# Design review: a minibinder for a *Parablautia intestinalis* C-methyltransferase domain-containing protein

The target, a C-methyltransferase domain-containing protein from *Parablautia intestinalis*, or possibly one domain of it: MTIIGLILFYNKEKTFYKKSIERKSLRMEKFWSYFSVLDRWLKLKENNQKLDKCLKDLGYERVAVYGLGKLGEHLIAELENSQVKVICGIDQNINKGLGDIVTFCVGDKLPDIDVVIVTPVHDFYEIRDKLKAYVKCDIISLDEIVLRSELMKGLK

The starting minibinder, 70 residues long: DDEIEELKEEYLKEMENMNSDEAVDFLMEKLREFEEANRDNFILRFMAIVVILRLGKEYKKEQKKKEEKQ

In silico complex, binder last:
Amino acid sequence: MTIIGLILFYNKEKTFYKKSIERKSLRMEKFWSYFSVLDRWLKLKENNQKLDKCLKDLGYERVAVYGLGKLGEHLIAELENSQVKVICGIDQNINKGLGDIVTFCVGDKLPDIDVVIVTPVHDFYEIRDKLKAYVKCDIISLDEIVLRSELMKGLK
Amino acid sequence: DDEIEELKEEYLKEMENMNSDEAVDFLMEKLREFEEANRDNFILRFMAIVVILRLGKEYKKEQKKKEEKQ
Repeated sequence: MTIIGLILFYNKEKTFYKKSIERKSLRMEKFWSYFSVLDRWLKLKENNQKLDKCLKDLGYERVAVYGLGKLGEHLIAELENSQVKVICGIDQNINKGLGDIVTFCVGDKLPDIDVVIVTPVHDFYEIRDKLKAYVKCDIISLDEIVLRSELMKGLK
Repeated sequence: DDEIEELKEEYLKEMENMNSDEAVDFLMEKLREFEEANRDNFILRFMAIVVILRLGKEYKKEQKKKEEKQ
């Protein structure tokens, strides 16, 4: 296991290298998280498994999408014309609007929704903790929906 | 690692009489508990997903064996 090697390396840290390694590690975690989710999601789509089935099974029909980057764009497109309706987006960048989706900032009052789906999967726990102050509904990760869909496929 | 194998056997035994929906809920709950406890360790969280998916496959194998005997 490489964890012991990483710990020994960091125990010899210099201020510059420590900050550089931390930034690279965070970018690598984001990249691998997005790659992993996309790879697993693509495999589901290759088997005609869509995420709307999982969302309906959980009782979610009216959803908000947090994060309107590439993962959010793909999620909205996949749910189009399904029984799961994307009611709004949530993002900090107003230039990220996607088509006809009404977009809110964190802290705005949202329409009635069943769940917020968080697409920046690498940062889910921090985002969820912040959103809890402003929303009453469930908050879940896109990664959880993909994983749950994979388990449902594998167990059937 | 022997500790991981013992935990996997324990979970499979707990899921033995669950239907597929209950087993999915069980596995997702265990994963979330592990991720919450290990927020700062990306490698462990990534490995946990692999273990959960493997447990799902093993559960399916065990249910298939029970089906064939009945």

The site is mostly helical. Target L147, L151, M152 and L155 form a hydrophobic strip, met by V24, L27 and M28 on binder helix 2 and by part of helix 3. Around it lie target Y125 and the charged R128, D129, D143, E144 and R148, while target E29 and W32 offer another patch. All structures and changes in binding described here are computed, not measured.

## The W32 patch and the polar rim

The first step is F42->Y, and predicted binding is about unchanged relative to the running best, here the starting design. On binder helix 3, F42 rests against target E29 and W32. Tyrosine, in a shifted pose, keeps E29, trades W32 for target S33, V121 and H122, and hydrogen-bonds to target D143. Gains and losses may cancel, and F42 stays.

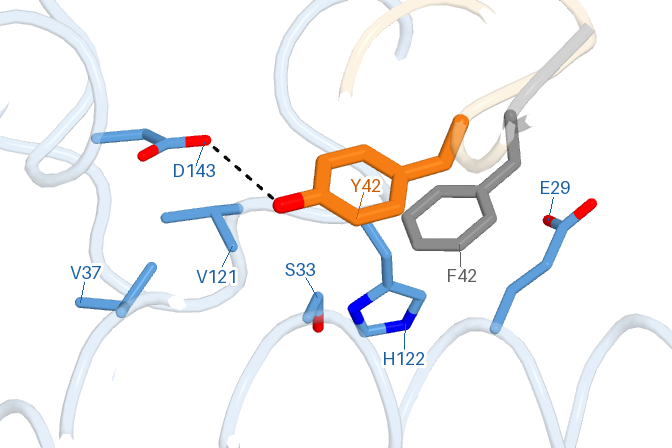
F42->Y near target E29, S33, H122 and D143, with the old binder laid onto the new pose, the old side chain gray, the new one orange and target residues blue. Here and below, any dashes link polar atoms that lie close in one sampled model; a bond that most other predictions lack is treated as absent in the text.

As I read the prediction, S20->E + F42->H is a loss for binding. Glutamate on binder helix 2 still touches target L155 but lacks serine's hydrogen bond to its backbone, and binder V24 loses L155. Histidine exchanges target W32 for H122. Either replacement could be responsible.

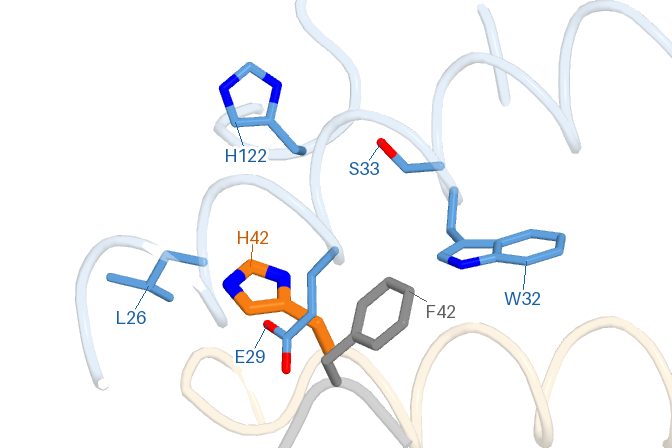
F42->H among target E29, W32, S33 and H122.

R32->E + E36->D is expected to disfavor complex formation. These helix 2 positions give up their salt bridges, binder R32 with target E144 and binder E36 with target R128, and neither new side chain finds a steady partner. The pose shifts and binder R45 pairs with target D143, apparently without making up the difference.

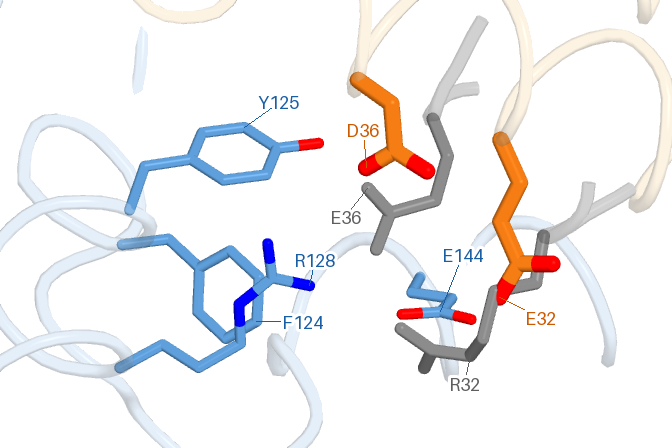
R32->E + E36->D beside target Y125, R128 and E144.

## Helix 2 on the hydrophobic strip

In this binder, V24->Y sharply reduces predicted binding. Valine nestles among target R148, L151, M152 and L155, whereas the variant cannot be placed reliably on the target. The aromatic ring is probably too bulky for that space.

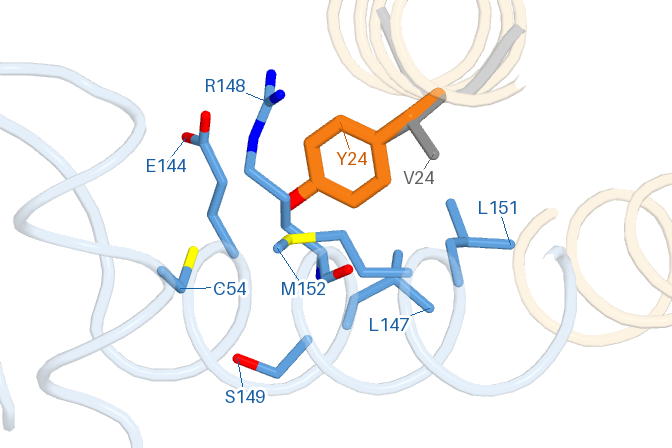
V24->Y laid onto the earlier pose, near target R148, L151 and M152.

The L27->E variant shows greatly reduced binding in the model. Binder L27 lies against target L151, and with glutamate no dependable complex emerges. A plausible cause is the cost of stripping water from a carboxylate beside a leucine.

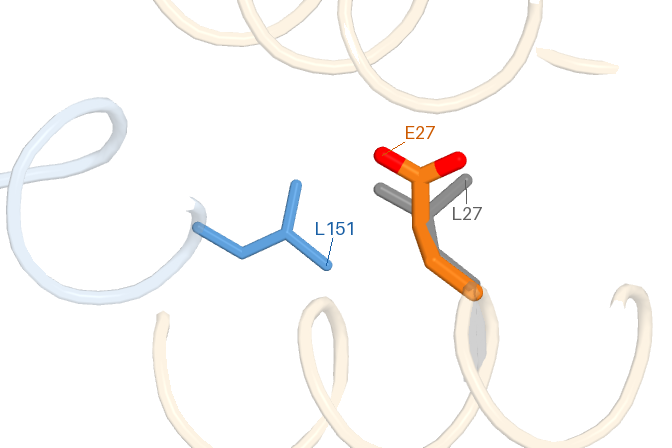
L27->E laid onto the earlier pose, beside target L151.

For M28->E + R39->M, the prediction is much weaker binding than the running best. Binder M28 spans target E144, L147, R148 and L151, while binder R39, in a loop, leans on target Y125 and pairs with D129. The variant's placement is uncertain. An acid on the strip and the removal of a bridging charge could both contribute.

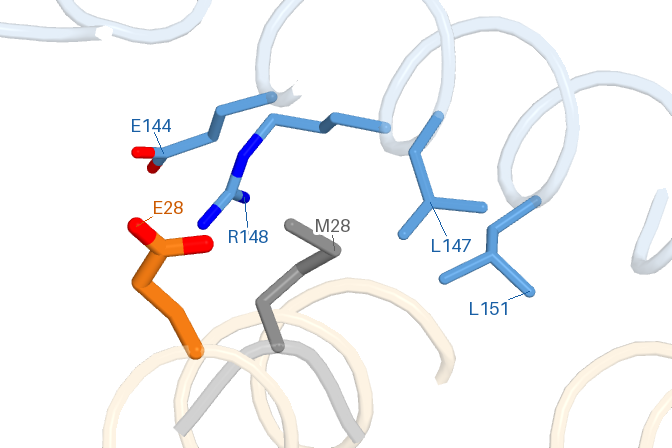
M28->E laid onto the earlier pose, among target E144, L147, R148 and L151.

I read L27->W as a large loss for predicted binding. Tryptophan still reaches target L151, but the pose moves: binder V24 loses target L155, and binder M28 loses target L151. New contacts with target I3, I7 and I21 do not compensate. Taken with the glutamate result, this suggests that position 27 needs moderate size as well as hydrophobicity.

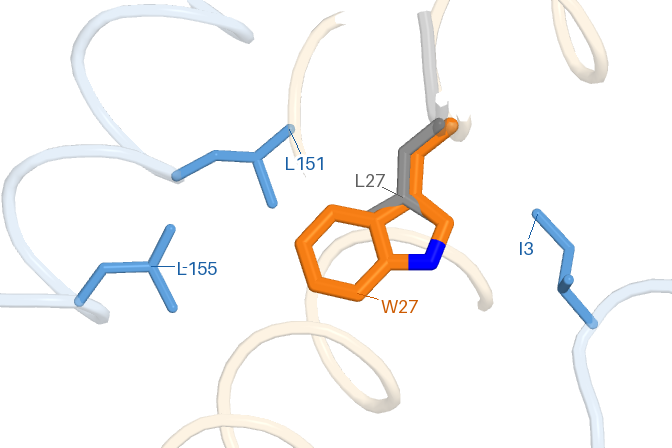
L27->W near target I3, L151 and L155, with the old binder laid onto the new pose.

M28->I + R39->I is predicted to strongly disfavor complex formation, and no trustworthy pose results. Branched isoleucine may not reproduce methionine's flexible reach across the strip, and it cannot form arginine's salt bridge to target D129. The two positions again change together, so their shares are unknown. The starting design remains the running best.

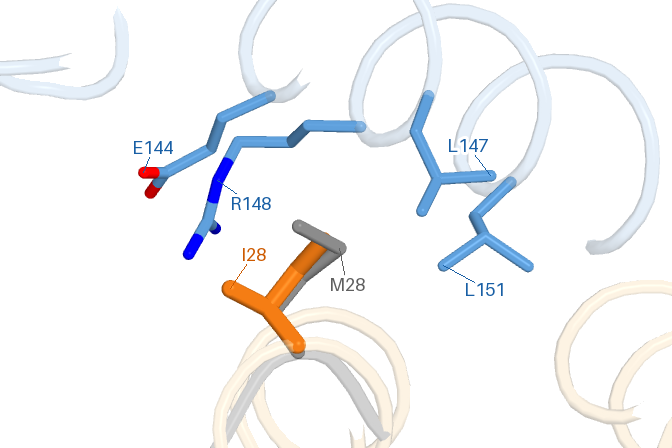
M28->I laid onto the earlier pose, among target E144, L147, R148 and L151.

## The charged border: target D143, E144 and R40

In this binder, R32->V boosts predicted binding and is carried forward. The salt bridge to target E144 disappears and valine makes no steady target contact, although binder F46 now meets target S36. The contacts do not readily explain the gain, but that bridge appears dispensable.

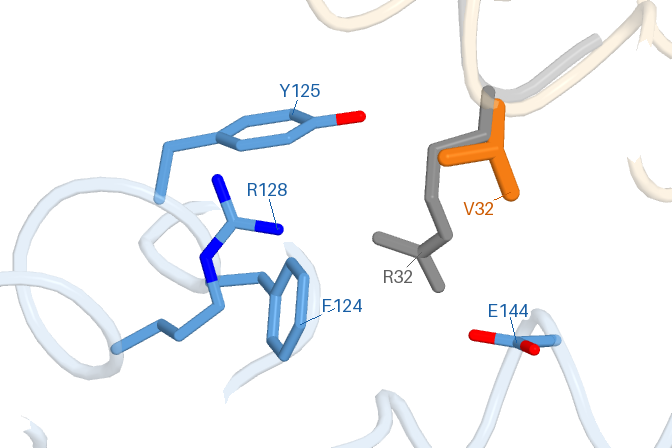
R32->V near target F124, Y125, R128 and E144.

The E35->K variant shows improved binding in the model and becomes the running best. On binder helix 2, E35 hydrogen-bonds to target Y125 but sits close to another acid, target D143. Lysine gives up the hydrogen bond and forms a salt bridge with D143. The pose shifts, and binder K60 recovers a hydrogen bond to the backbone of target K156. Turning repulsion into attraction is the likely benefit.

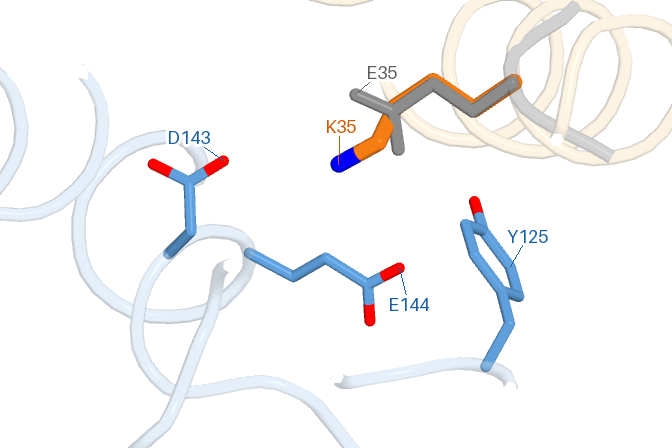
E35->K beside target Y125, D143 and E144.

For L53->E + Y59->W, predicted binding improves on the running best, and both helix 3 replacements are kept. Binder position 53 exchanges packing against target L147 and E150 for a salt bridge with target R40, despite the like charge of E150 nearby. Tryptophan retains tyrosine's contact with target L155 and offers a broader ring. Binder K35 also gains a bridge to target E144, and binder F46 reaches target W32. Neither replacement can be credited alone.

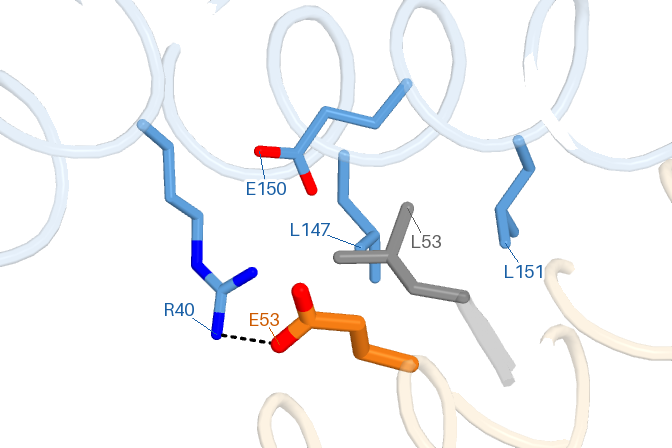
L53->E among target R40, L147, E150 and L151.

## Along the strip toward target K156

To my eye, V24->L + L31->W is a loss for modelled binding. Leucine keeps valine's target neighbors, and tryptophan covers target D143, E144 and L147, where binder L31 only grazes L147. However, binder K35 loses its bridge to E144, and binder K60 no longer rests on target L155. The added bulk, from either replacement, may disturb useful contacts nearby.

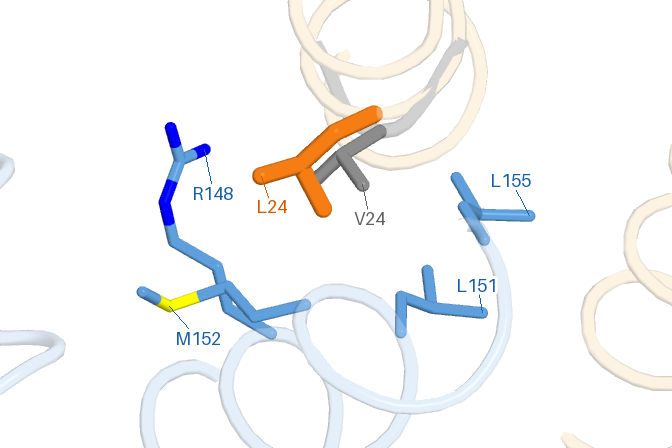
V24->L among target R148, L151, M152 and L155.

S20->E + I49->T is expected to work against complex formation. Glutamate adds target K156 to serine's contact with L155. On helix 3, threonine settles against target L147, where isoleucine only brushes target R40, D143 and L147. Meanwhile binder K35 loses target E144 and binder F46 loses target S36, which may outweigh the additions. Both steps containing S20->E fare worse, but neither isolates it.

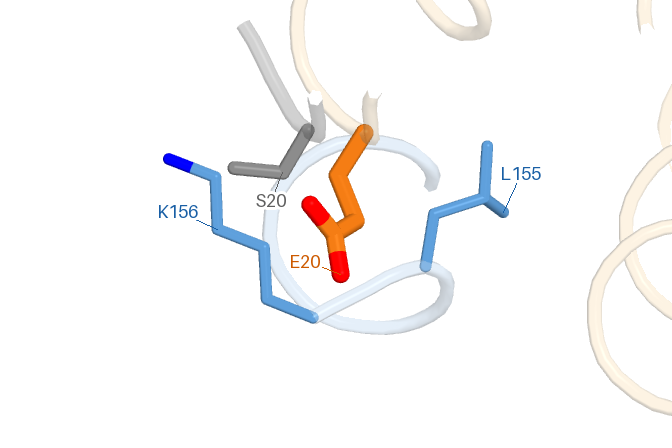
S20->E beside target L155 and K156.

## The helix 3 periphery and the hollow by target M152

In this binder, E67->A does not appreciably alter predicted binding. Neither side chain, near the end of helix 3, holds a steady target contact, which fits the result. E67 stays.

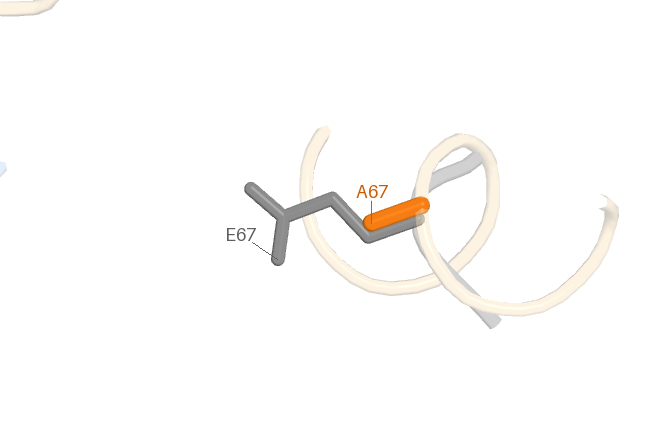
E67->A, with no target residue close enough to be drawn.

The I43->W + R45->A variant shows far weaker computed binding. Early in binder helix 3, I43 has no steady target partner and R45 only skims target H122 and Y125, yet the variant has no reliable bound arrangement. Such sparse contacts do not explain so large a loss.

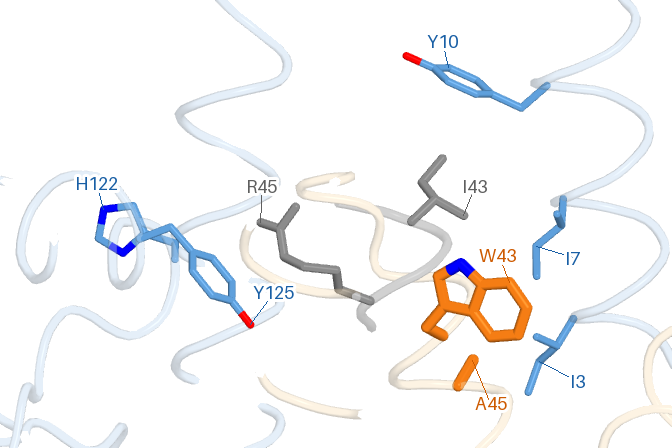
I43->W + R45->A laid onto the earlier pose, near target I3, I7, Y10, H122 and Y125.

For V24->Y + M47->E, predicted binding falls far below the running best. Tyrosine hydrogen-bonds to target R148 and trades target L155 for K156, while binder position 47 has no steady contact before or after. Binder D21 gains a salt bridge to target K156, but those from binder D25 to target R148 and binder E53 to target R40 break. Since V24->Y alone is also a large loss in the starting design, the ring may be sufficient cause.

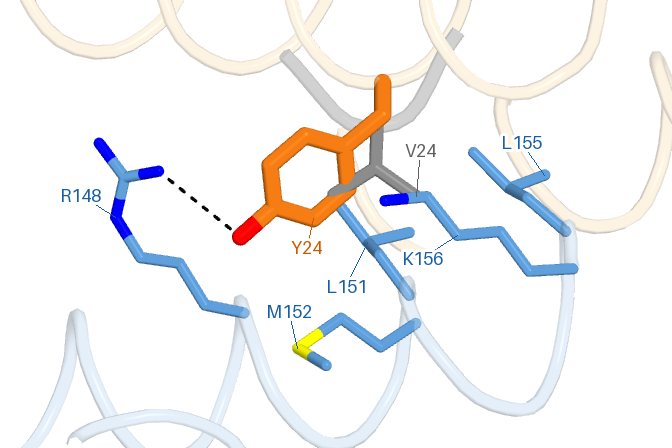
V24->Y among target R148, L151, M152, L155 and K156.

I take V24->A to be a loss for predicted binding. Alanine keeps target L151 but no longer reaches R148, M152 or L155, and a new contact between binder S20 and target K156 does not repay that. Alanine seems to underfill a hollow that tyrosine overfills.

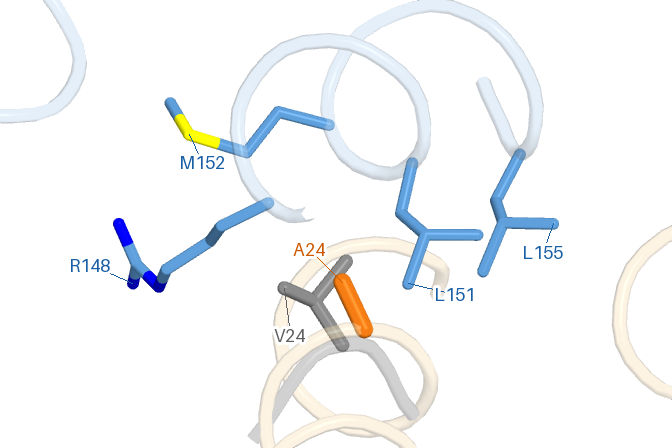
V24->A among target R148, L151, M152 and L155.

## The whole interface

The best design carries R32->V + E35->K + L53->E + Y59->W. It is predicted to bind far better than the start, and its interface is modelled with confidence.

Its sequence: DDEIEELKEEYLKEMENMNSDEAVDFLMEKLVEFKEANRDNFILRFMAIVVIERLGKEWKKEQKKKEEKQ

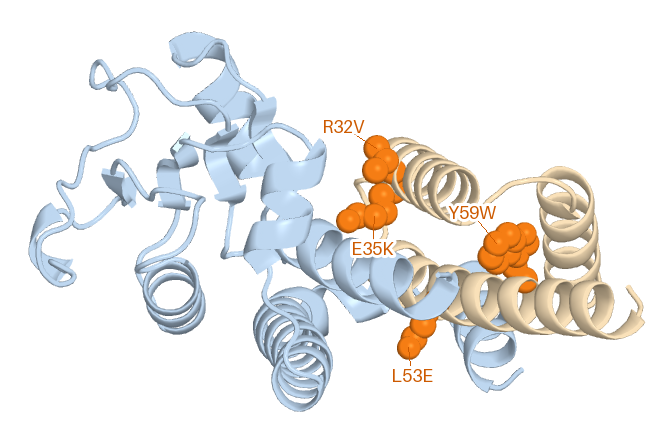
The whole final complex, with the target pale blue, the binder pale orange and the side chains that differ from the start as orange spheres.

The predictions favor closely fitted hydrophobic side chains on the target strip from L147 to L155: valine at binder position 24, leucine at 27 and, on evidence from paired replacements only, methionine at 28. In the best design, binder S20, W59 and K60 gather around target L155, and the aromatic binder residues F42 and F46 cover target W32.

Around that core, they favor complementary charge, most clearly lysine at binder position 35 facing target D143 and E144. Binder D25, E36, R39 and E53 pair with target R148, R128, D129 and R40 respectively, although no step isolates these bridges. At binder position 32, valine is preferred to a bridging arginine.

The predictions argue against tyrosine or alanine at binder position 24, an acid or a bulky ring at 27, and an acid beside target D143. They also advise caution in replacing binder M28 and R39 together, or I43 and R45 together, even though the latter pair makes little contact with the target.